Changes to an antibody Fv modelled against an archaeal alcohol dehydrogenase

The target was alcohol dehydrogenase from Nitrososphaerota archaeon, possibly a single domain of it: MERRLRNKIFEGKNCLITGATGGLGKQIAIELAQAGCNLFLTGRDNKKLELLKKELKIKNQEIEIFYKSADLRKNEDVNDLIDMVHKKNSTIDILINCAGNFPVNPLSESRM

The starting Fv comprised a heavy chain (HC) and a light chain (LC), each numbered sequentially: VH: QVQLQESGPGLVAPSQSLSITCTVSGFSLTSYGVNWVRQPPGKGLEWLGMIGSNGGTSYNSALKSRLSISKDNSKSQVFLKMNSLHTDDTARYYCARRLSSSLGYWGQGTTVTVSS VL: DIVLTQSPASLSASVGETVTITCRASGNVEDELAWYQQKQGKSPQLLVYYADALADGVPSRFSGSGSGTQYSLKINSLQPDDFGSYYCQHFLDPPPTFGGGTKLEIK

Computed backbone of the complex, before any changes:
């Protein structure tokens, strides 16, 4: 049942999606948005991230959606991503790593 | 569905403290932050501070020494405290929930008058 | 802190006219800018978020635009219900400050 993904388990959870503009990342983002997750999106293409945010807001206007372009091979960009989450006074409850090279240590430090 | 409602003292004497409670429904305080905004009579909106889903706070620089924001997630309540009141603190006080780089949901506001 | 300067501070216009209100930021706010309408005696209502996205239920005659430090709210074909005060606010970094407001009055 497709409506199970909109279930209470995901509603209100804060999810970081790496590789969000790729085929798999985008599909997961759509499903999580419909399920009521707040989304932090990252990928390398800022214009694709902007368009993805607009599409996801059509799917669910009741969630928060933030994005930041980042090259996850660069420590500076990973730190900037973590700083974005902290500046929004938020946490990350769920990590969806579609990029495949996201370092784990900075994420464990940002969950506070 | 999403609702916020402010409850405050109405009239407070100068030099005393102000306490306002924002009771929320339709969302969890562990998922969304809440902001406080005031508006003196006939004047513009002034951001006071916020408390995020993680409990982190930020405050208006000019008022920081007098402000404290806290919350009780289990009671769905956010608290604003302001010390050392002046007559200039007379205003309508609002709480509002953040929505994607905006304040999408506002309470009706509660008027606080600071007068001897 | 980022300071938002709105102009004009007040504006008179007739029904049917098109008006533009501007918001200039003292630093880049990366499109994290919202516009609000406030009618007398009421709570503010969100019109635009993320610089150019219309909130639910907002008529298409409202539009937001801009980037970096310069943002605008345009109201096409003014209706009687559009008169009131308008505020911009940024959400890049705390503190998310407001502009000083623009009062839109009927001519």
């Amino acid at each position: 049942m497709e409506r199970r993904l909109r279930n209470k388990i995901f509603e209100g959870k804060n999810c970081l999606i790496t590789g969000a503009t790729g085929g798999l990342g985008k599909q997961i983002a759509i499903e999580l948005a419909q399920a009521g997750c707040n989304l932090f999106l990252t990928g390398r293409d800022n214009k694709k991230l902007e368009l993805l945010k607009k599409e996801l807001k059509i799917k669910n206007q009741e969630i928060e959606i933030f994005y930041k372009s980042a090259d996850l091979r660069k420590n500076e960009d990973v730190n900037d991503l973590i700083d974005m989450v902290h500046k929004k006074n938020s946490t990350i409850d769920i990590l969806i790593n579609c990029a495949g090279n996201f370092p784990v240590n900075p994420l464990s430090e940002s969950r506070m | 569905q999403v609702q916020l409602q402010e409850s405050g003292p109405g009239l407070v004497a100068p030099s005393q403290s102000l306490s306002i409670t924002c009771t929320v429904s339709g969302f969890s305080l562990t998922s969304y932050g809440v902001n406080w905004v005031r508006q003196p009579p006939g004047k513009g909106l002034e951001w006071l501070g916020m408390i995020g889903s993680n409990g982190g706070t930020s405050y208006n620089s000019a008022l920081k020494s007098r402000l404290s924001i806290s919350k009780d997630n289990s009671k769905s309540q956010v608290f604003l405290k302001m010390n050392s009141l002046h007559t200039d603190d007379t205003a309508r006080y609002y709480c509002a929930r953040r929505l994607s780089s905006s304040l999408g949901y506002w309470g009706q506001g509660t008027t606080v008058t600071v007068s001897s | 802190d980022i300071v938002l300067t709105q102009s004009p501070a007040s504006l008179s216009a007739s029904v049917g006219e098109t008006v533009t209100i501007t918001c200039r930021a003292s630093g880049n706010v990366e499109d994290e800018l919202a516009w609000y309408q406030q009618k007398q005696g009421k709570s503010p209502q969100l019109l635009v978020y993320y610089a150019d996205a219309l909130a639910d239920g907002v008529p298409s005659r409202f539009s937001g635009s801009g980037s970096g430090t310069q943002y605008s709210l345009k109201i096409n074909s003014l209706q009687p219900d559009d008169f009131g005060s308008y505020y911009c606010q940024h959400f890049l970094d705390p503190p998310p400050t407001f502009g000083g407001g623009t009062k839109l009055e009927i001519k």

No binding was measured, and all structures and effects described here are predictions.

With HC N54->F/G56->R/S58->T and LC D93->I, predicted binding deteriorated relative to the starting sequence. The changes added bulk and positive charge to CDR-H2 and removed an acid from CDR-L3. Neither antibody could be placed reliably on the target, so contacts offered no explanation.

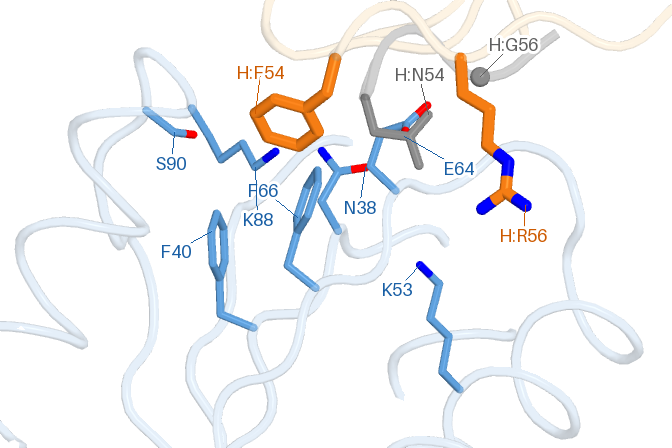
HC N54->F/G56->R near target F40, E64 and F66, with the parent overlaid on the variant's pose (old side chains gray, new ones orange, target residues blue). These views use one predicted model apiece and draw its polar contacts as dashes; some don't hold up in repeat predictions, and the text doesn't count them.

Under HC S53->L/S100->G, computed affinity went down. Small hydroxyl side chains gave way to a hydrophobic leucine in CDR-H2 and a flexible glycine in CDR-H3. The binding mode remained uncertain.

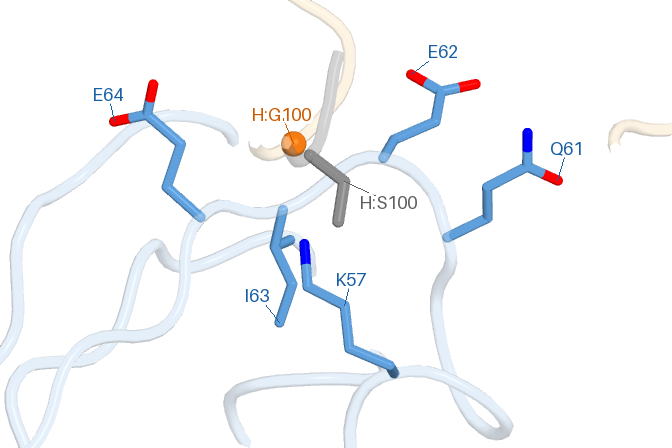
HC S100->G near target Q61, E62 and E64, with the parent overlaid on the variant's pose.

HC S31->L with LC Y50->E was a predicted regression. CDR-H1 became more hydrophobic and CDR-L2 traded an aromatic ring for an acid, with no dependable pose to interpret.

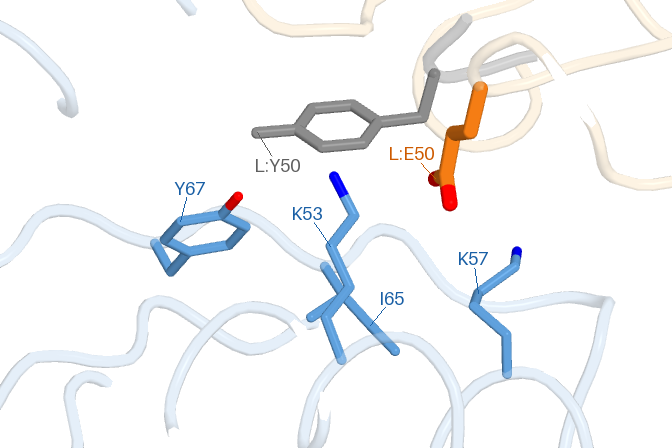
LC Y50->E near target K53, K57 and I65.

Combining HC R98->Q with LC D93->G hurt modelled binding. CDR-H3 lost a positive charge and CDR-L3 a negative one, and the interface stayed undefined.

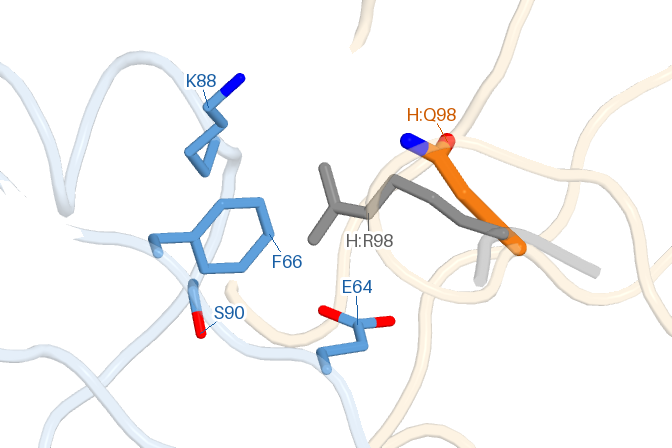
HC R98->Q near target E64, F66 and K88.

For HC G56->V/S58->R/R98->I and LC F91->M, the prediction was poorer binding. This variant made the CDR-H3 arginine hydrophobic, enlarged two CDR-H2 residues and removed a ring from CDR-L3. No trustworthy contacts emerged.

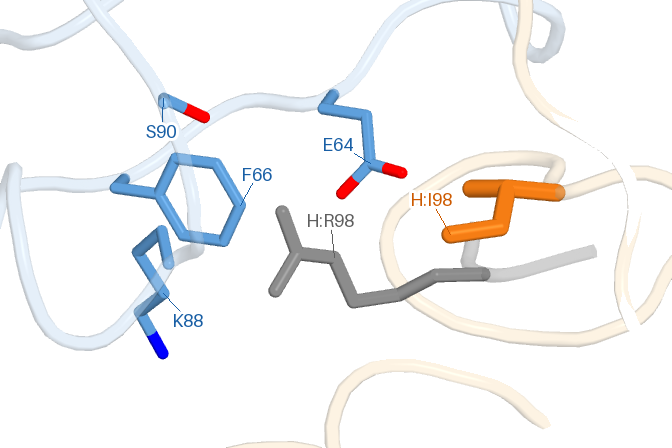
HC R98->I near target E64, F66 and K88.

With HC Y32->F/Y105->L, computed binding deteriorated. Both tyrosines, in CDR-H1 and CDR-H3, lost their hydrogen-bonding hydroxyls, but the unresolved pose left the cause open. The starting antibody remained the parent sequence.

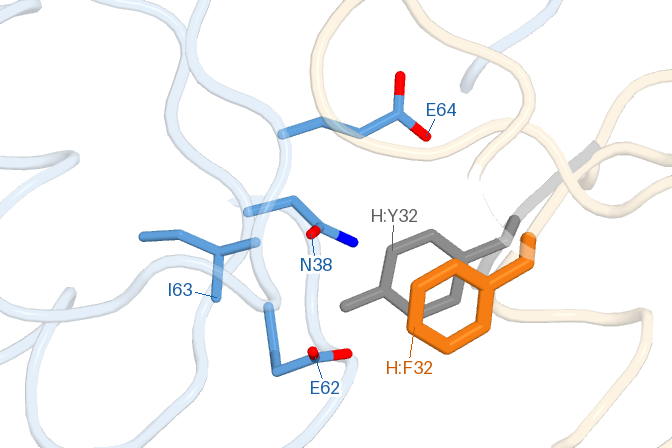
HC Y32->F near target N38, E62 and E64.

Under HC S100->G and LC D93->E, predicted affinity rose sharply, and this variant became the parent sequence. A defined pose appeared, in which HC G100 of CDR-H3 hydrogen-bonded backbone to backbone with target Q61 and E62. Glycine may have allowed a close approach to this loop. The longer acid in CDR-L3, LC E93, only grazed target K87. The glycine had fared poorly alongside HC S53->L, however, and neither change could be credited alone.

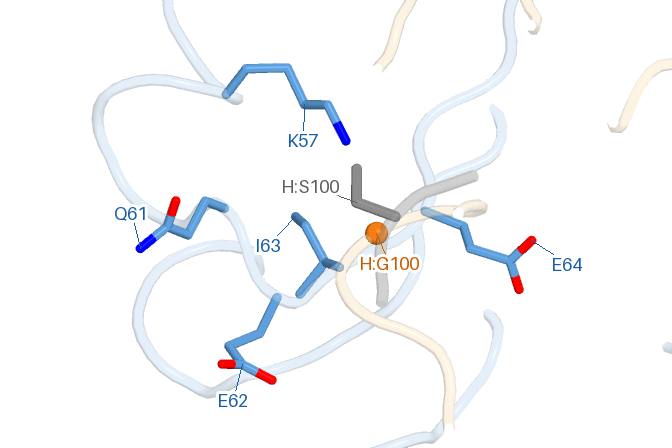
HC S100->G near target Q61, E62 and I63, with the parent overlaid on the variant's pose.

HC G52->N/R98->K with LC F91->S/P94->V was a predicted improvement and was carried forward. In CDR-H2, HC N52 hydrogen-bonded to the backbone of target N89, where glycine had made no stable contact, and the unchanged HC S58 also gained a bond to N89. In CDR-L3, LC P94 had only brushed target K87, whereas valine, which has the amide hydrogen that proline lacks, formed a backbone-to-backbone bond with it. LC S91 lightly touched target F66 and K88, where phenylalanine had held no lasting contact.

HC K98 kept the arginine's salt bridge to target E64, but lost its packing there and its hydrogen bonds to target N38 and the E62 backbone. The new bonds around target K87 and N89 plausibly outweighed these losses.

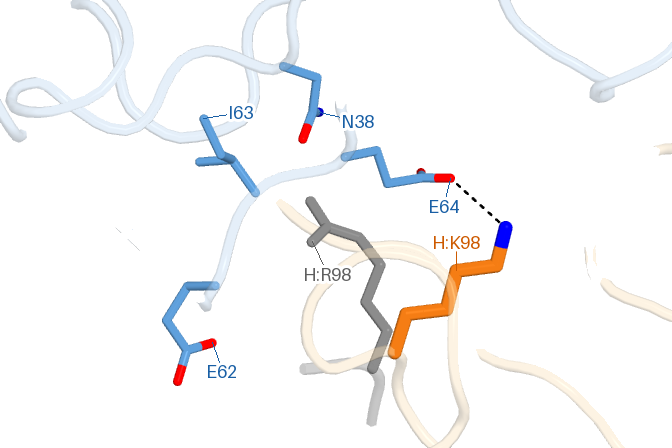
HC R98->K near target N38, E62 and E64.

Introducing HC N52->L/T57->L/Y105->H with LC L92->Y severely hurt modelled binding, and the pose became unreliable. In the parent sequence, HC N52 had bonded to the target N89 backbone, HC T57 had grazed N89, HC Y105 had packed against and bonded to target E62, and the LC L92 backbone had bonded to target K88. Leucine cannot reproduce asparagine's side-chain bond, and histidine has less reach than tyrosine, so either loss could have contributed.

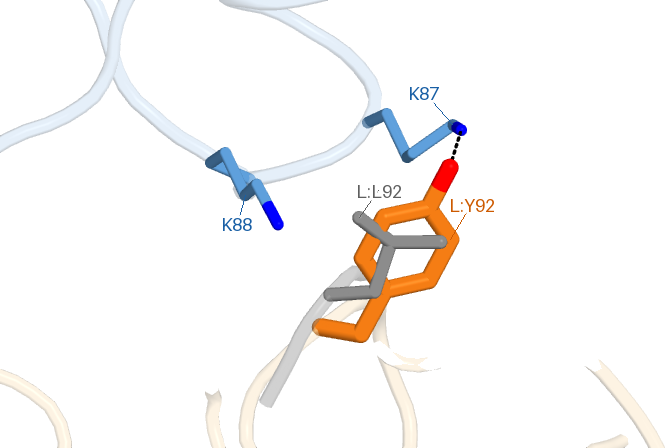
LC L92->Y near target K87 and K88.

For HC S53->K/N54->D, the prediction was improved binding, and this variant became the parent sequence. HC S53 in CDR-H2 had made only slight contact with target G12, while the longer lysine packed against it and formed a salt bridge with target D93. HC D54 preserved the asparagine's hydrogen bond to target T91 but placed a negative charge near target D93. The salt bridge seemed the likelier source of the gain, although the changes were not separated.

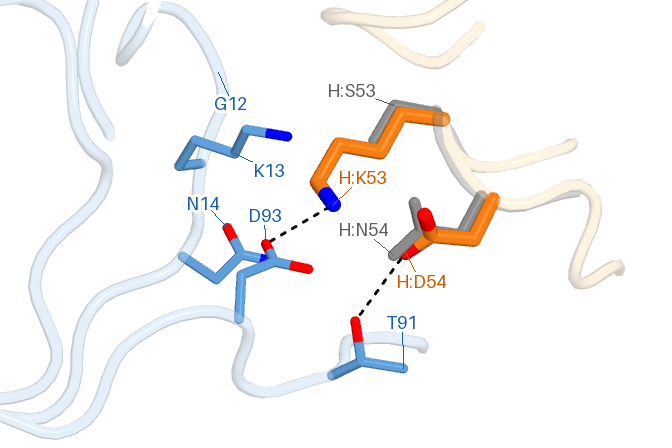
HC S53->K/N54->D near target G12, T91 and D93.

With HC G56->N/S58->A, computed binding held about steady, and the parent sequence was kept. HC position 56 bonded to target N89 through its backbone, which asparagine could do as well as glycine. Alanine lost the serine's hydrogen bond to N89 and only skimmed it, while LC Y49 stopped packing on target K57. Neither contact appeared essential here.

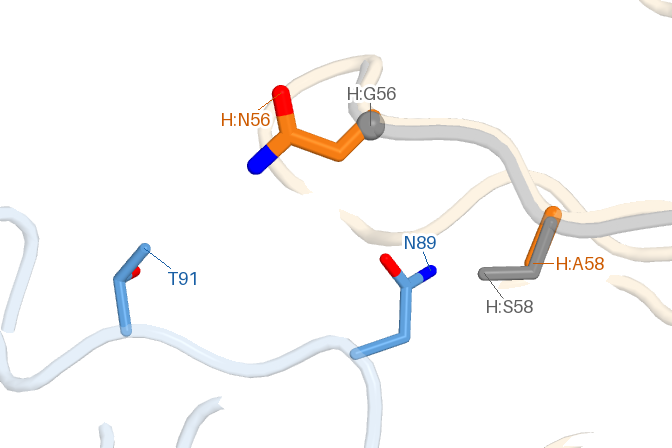
HC G56->N/S58->A near target N89 and T91.

Under HC T57->A/L99->I and LC L92->Y/V94->T, predicted affinity went down. HC I99 packed on target E62 as leucine had, and LC Y92 kept the backbone bond to target K88 while adding packing and a hydrogen bond with target K87. However, LC T94 lost valine's backbone bond to K87, and HC A57 lost threonine's light touch on target N89. The HC S58 bond to N89 also disappeared, as did the packing of HC Y105 on E62 and LC Y49 on target K57. These scattered losses suggested a shift in fit that the new tyrosine contacts did not offset.

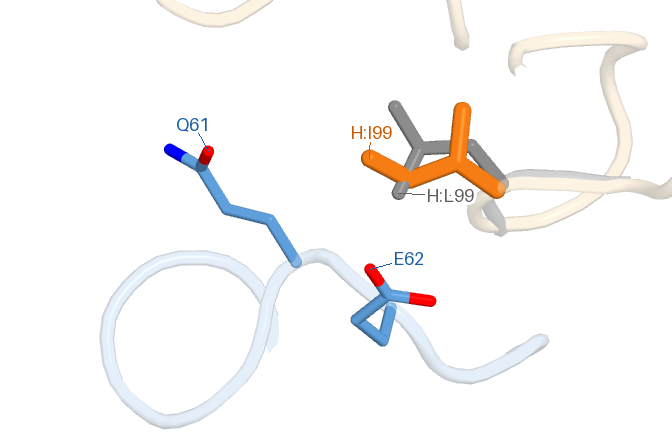
HC L99->I near target Q61 and E62.

HC K98->I with LC E93->F was a large predicted regression. Isoleucine packed on target E64 but could not replace the lysine's salt bridge. Phenylalanine lay against target K87, as the glutamate had in the parent sequence, without a complementary charge. HC S58 also lost its bond to target N89, and HC L99 and LC Y49 no longer packed on target E62 and K57, respectively. Hydrophobic contact appeared a poor substitute for charge, though the responsible position was not isolated.

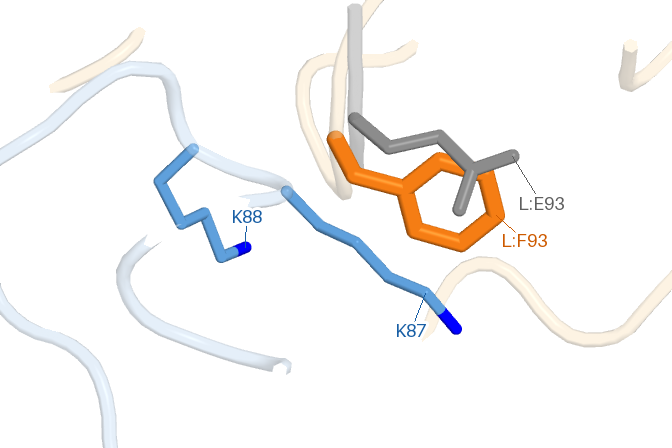
LC E93->F near target K87 and K88.

Pairing HC S58->A with LC L92->Y was roughly neutral for modelled binding and was not carried forward. Alanine packed on target N89 in place of the serine's hydrogen bond, again suggesting that the hydroxyl was dispensable. Tyrosine retained leucine's backbone bond to target K88, so it was unlikely by itself to explain the earlier declines in variants containing it.

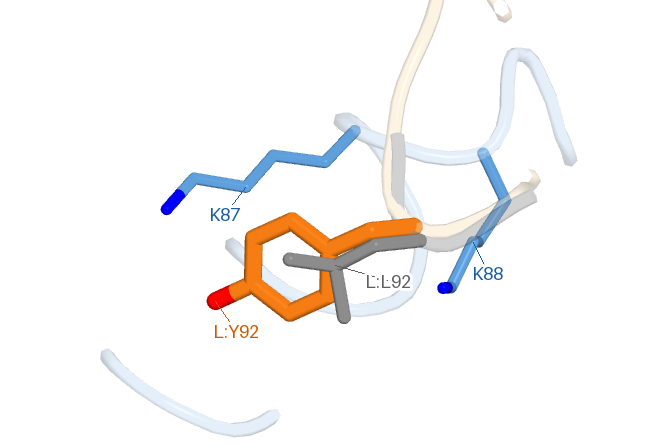
LC L92->Y near target K87 and K88.

For HC S101->R/Y105->E and LC E32->Y/S91->A, the prediction was much poorer binding, with no reliable pose. HC S101 had hydrogen-bonded to target E64, HC Y105 had bonded to and packed on target E62, LC E32 in CDR-L1 had formed a salt bridge with target K53, and LC S91 had brushed target K88. Removing that salt bridge, placing an acid beside E62 and crowding CDR-H3 with arginine were all plausible causes.

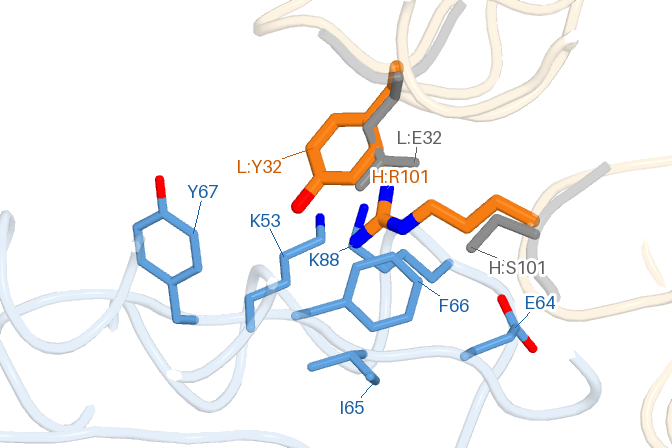
LC E32->Y and HC S101->R near target K53, E64 and F66, with the variant overlaid on the parent's pose.

The best design carried HC G52->N/S53->K/N54->D/R98->K/S100->G and LC F91->S/D93->E/P94->V. It had a confidently modelled interface and far better predicted binding than the start.

Its sequence was: VH: QVQLQESGPGLVAPSQSLSITCTVSGFSLTSYGVNWVRQPPGKGLEWLGMINKDGGTSYNSALKSRLSISKDNSKSQVFLKMNSLHTDDTARYYCARKLGSSLGYWGQGTTVTVSS VL: DIVLTQSPASLSASVGETVTITCRASGNVEDELAWYQQKQGKSPQLLVYYADALADGVPSRFSGSGSGTQYSLKINSLQPDDFGSYYCQHSLEVPPTFGGGTKLEIK

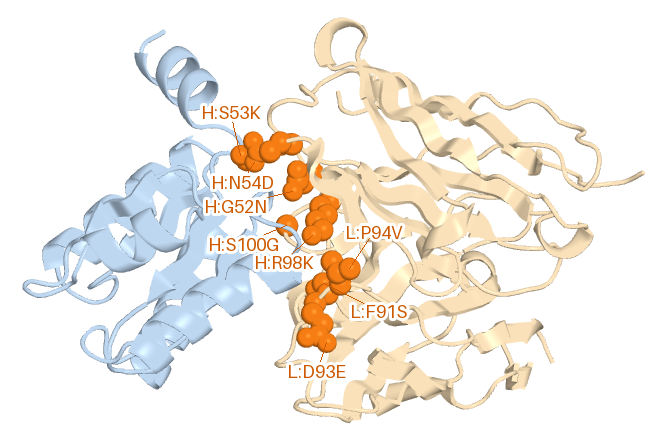
The final complex, with the target pale blue, the binder pale orange and side chains that differ from the start as orange spheres.

Overall, the predictions favored matched charges and close backbone contact. At target Q61 to E64, this meant basic residues at HC 97 and 98 facing E62 and E64, glycine at HC 100, and hydroxyl-bearing HC S101 and Y105. At target K87 to D93, it meant backbone bonds from LC L92 and V94, glutamate at LC 93, a hydrogen-bonding amide at HC 52, an acceptor for T91 at HC 54 and lysine at HC 53 to reach D93. On the flanks, acidic LC E32 paired with target K53, LC Y49 and Y50 packed on K57, and HC S31 and Y32 bonded to target E11.

The models tolerated the substitutions tried at HC 56, HC 58 and LC 92 in the neutral variants. They disfavored combinations that replaced charged or hydrogen-bonding residues with hydrophobic ones at HC 52, HC 98, LC 32 or LC 93, or that removed HC Y105. Because every variant combined several changes, these preferences remained inferences about individual positions.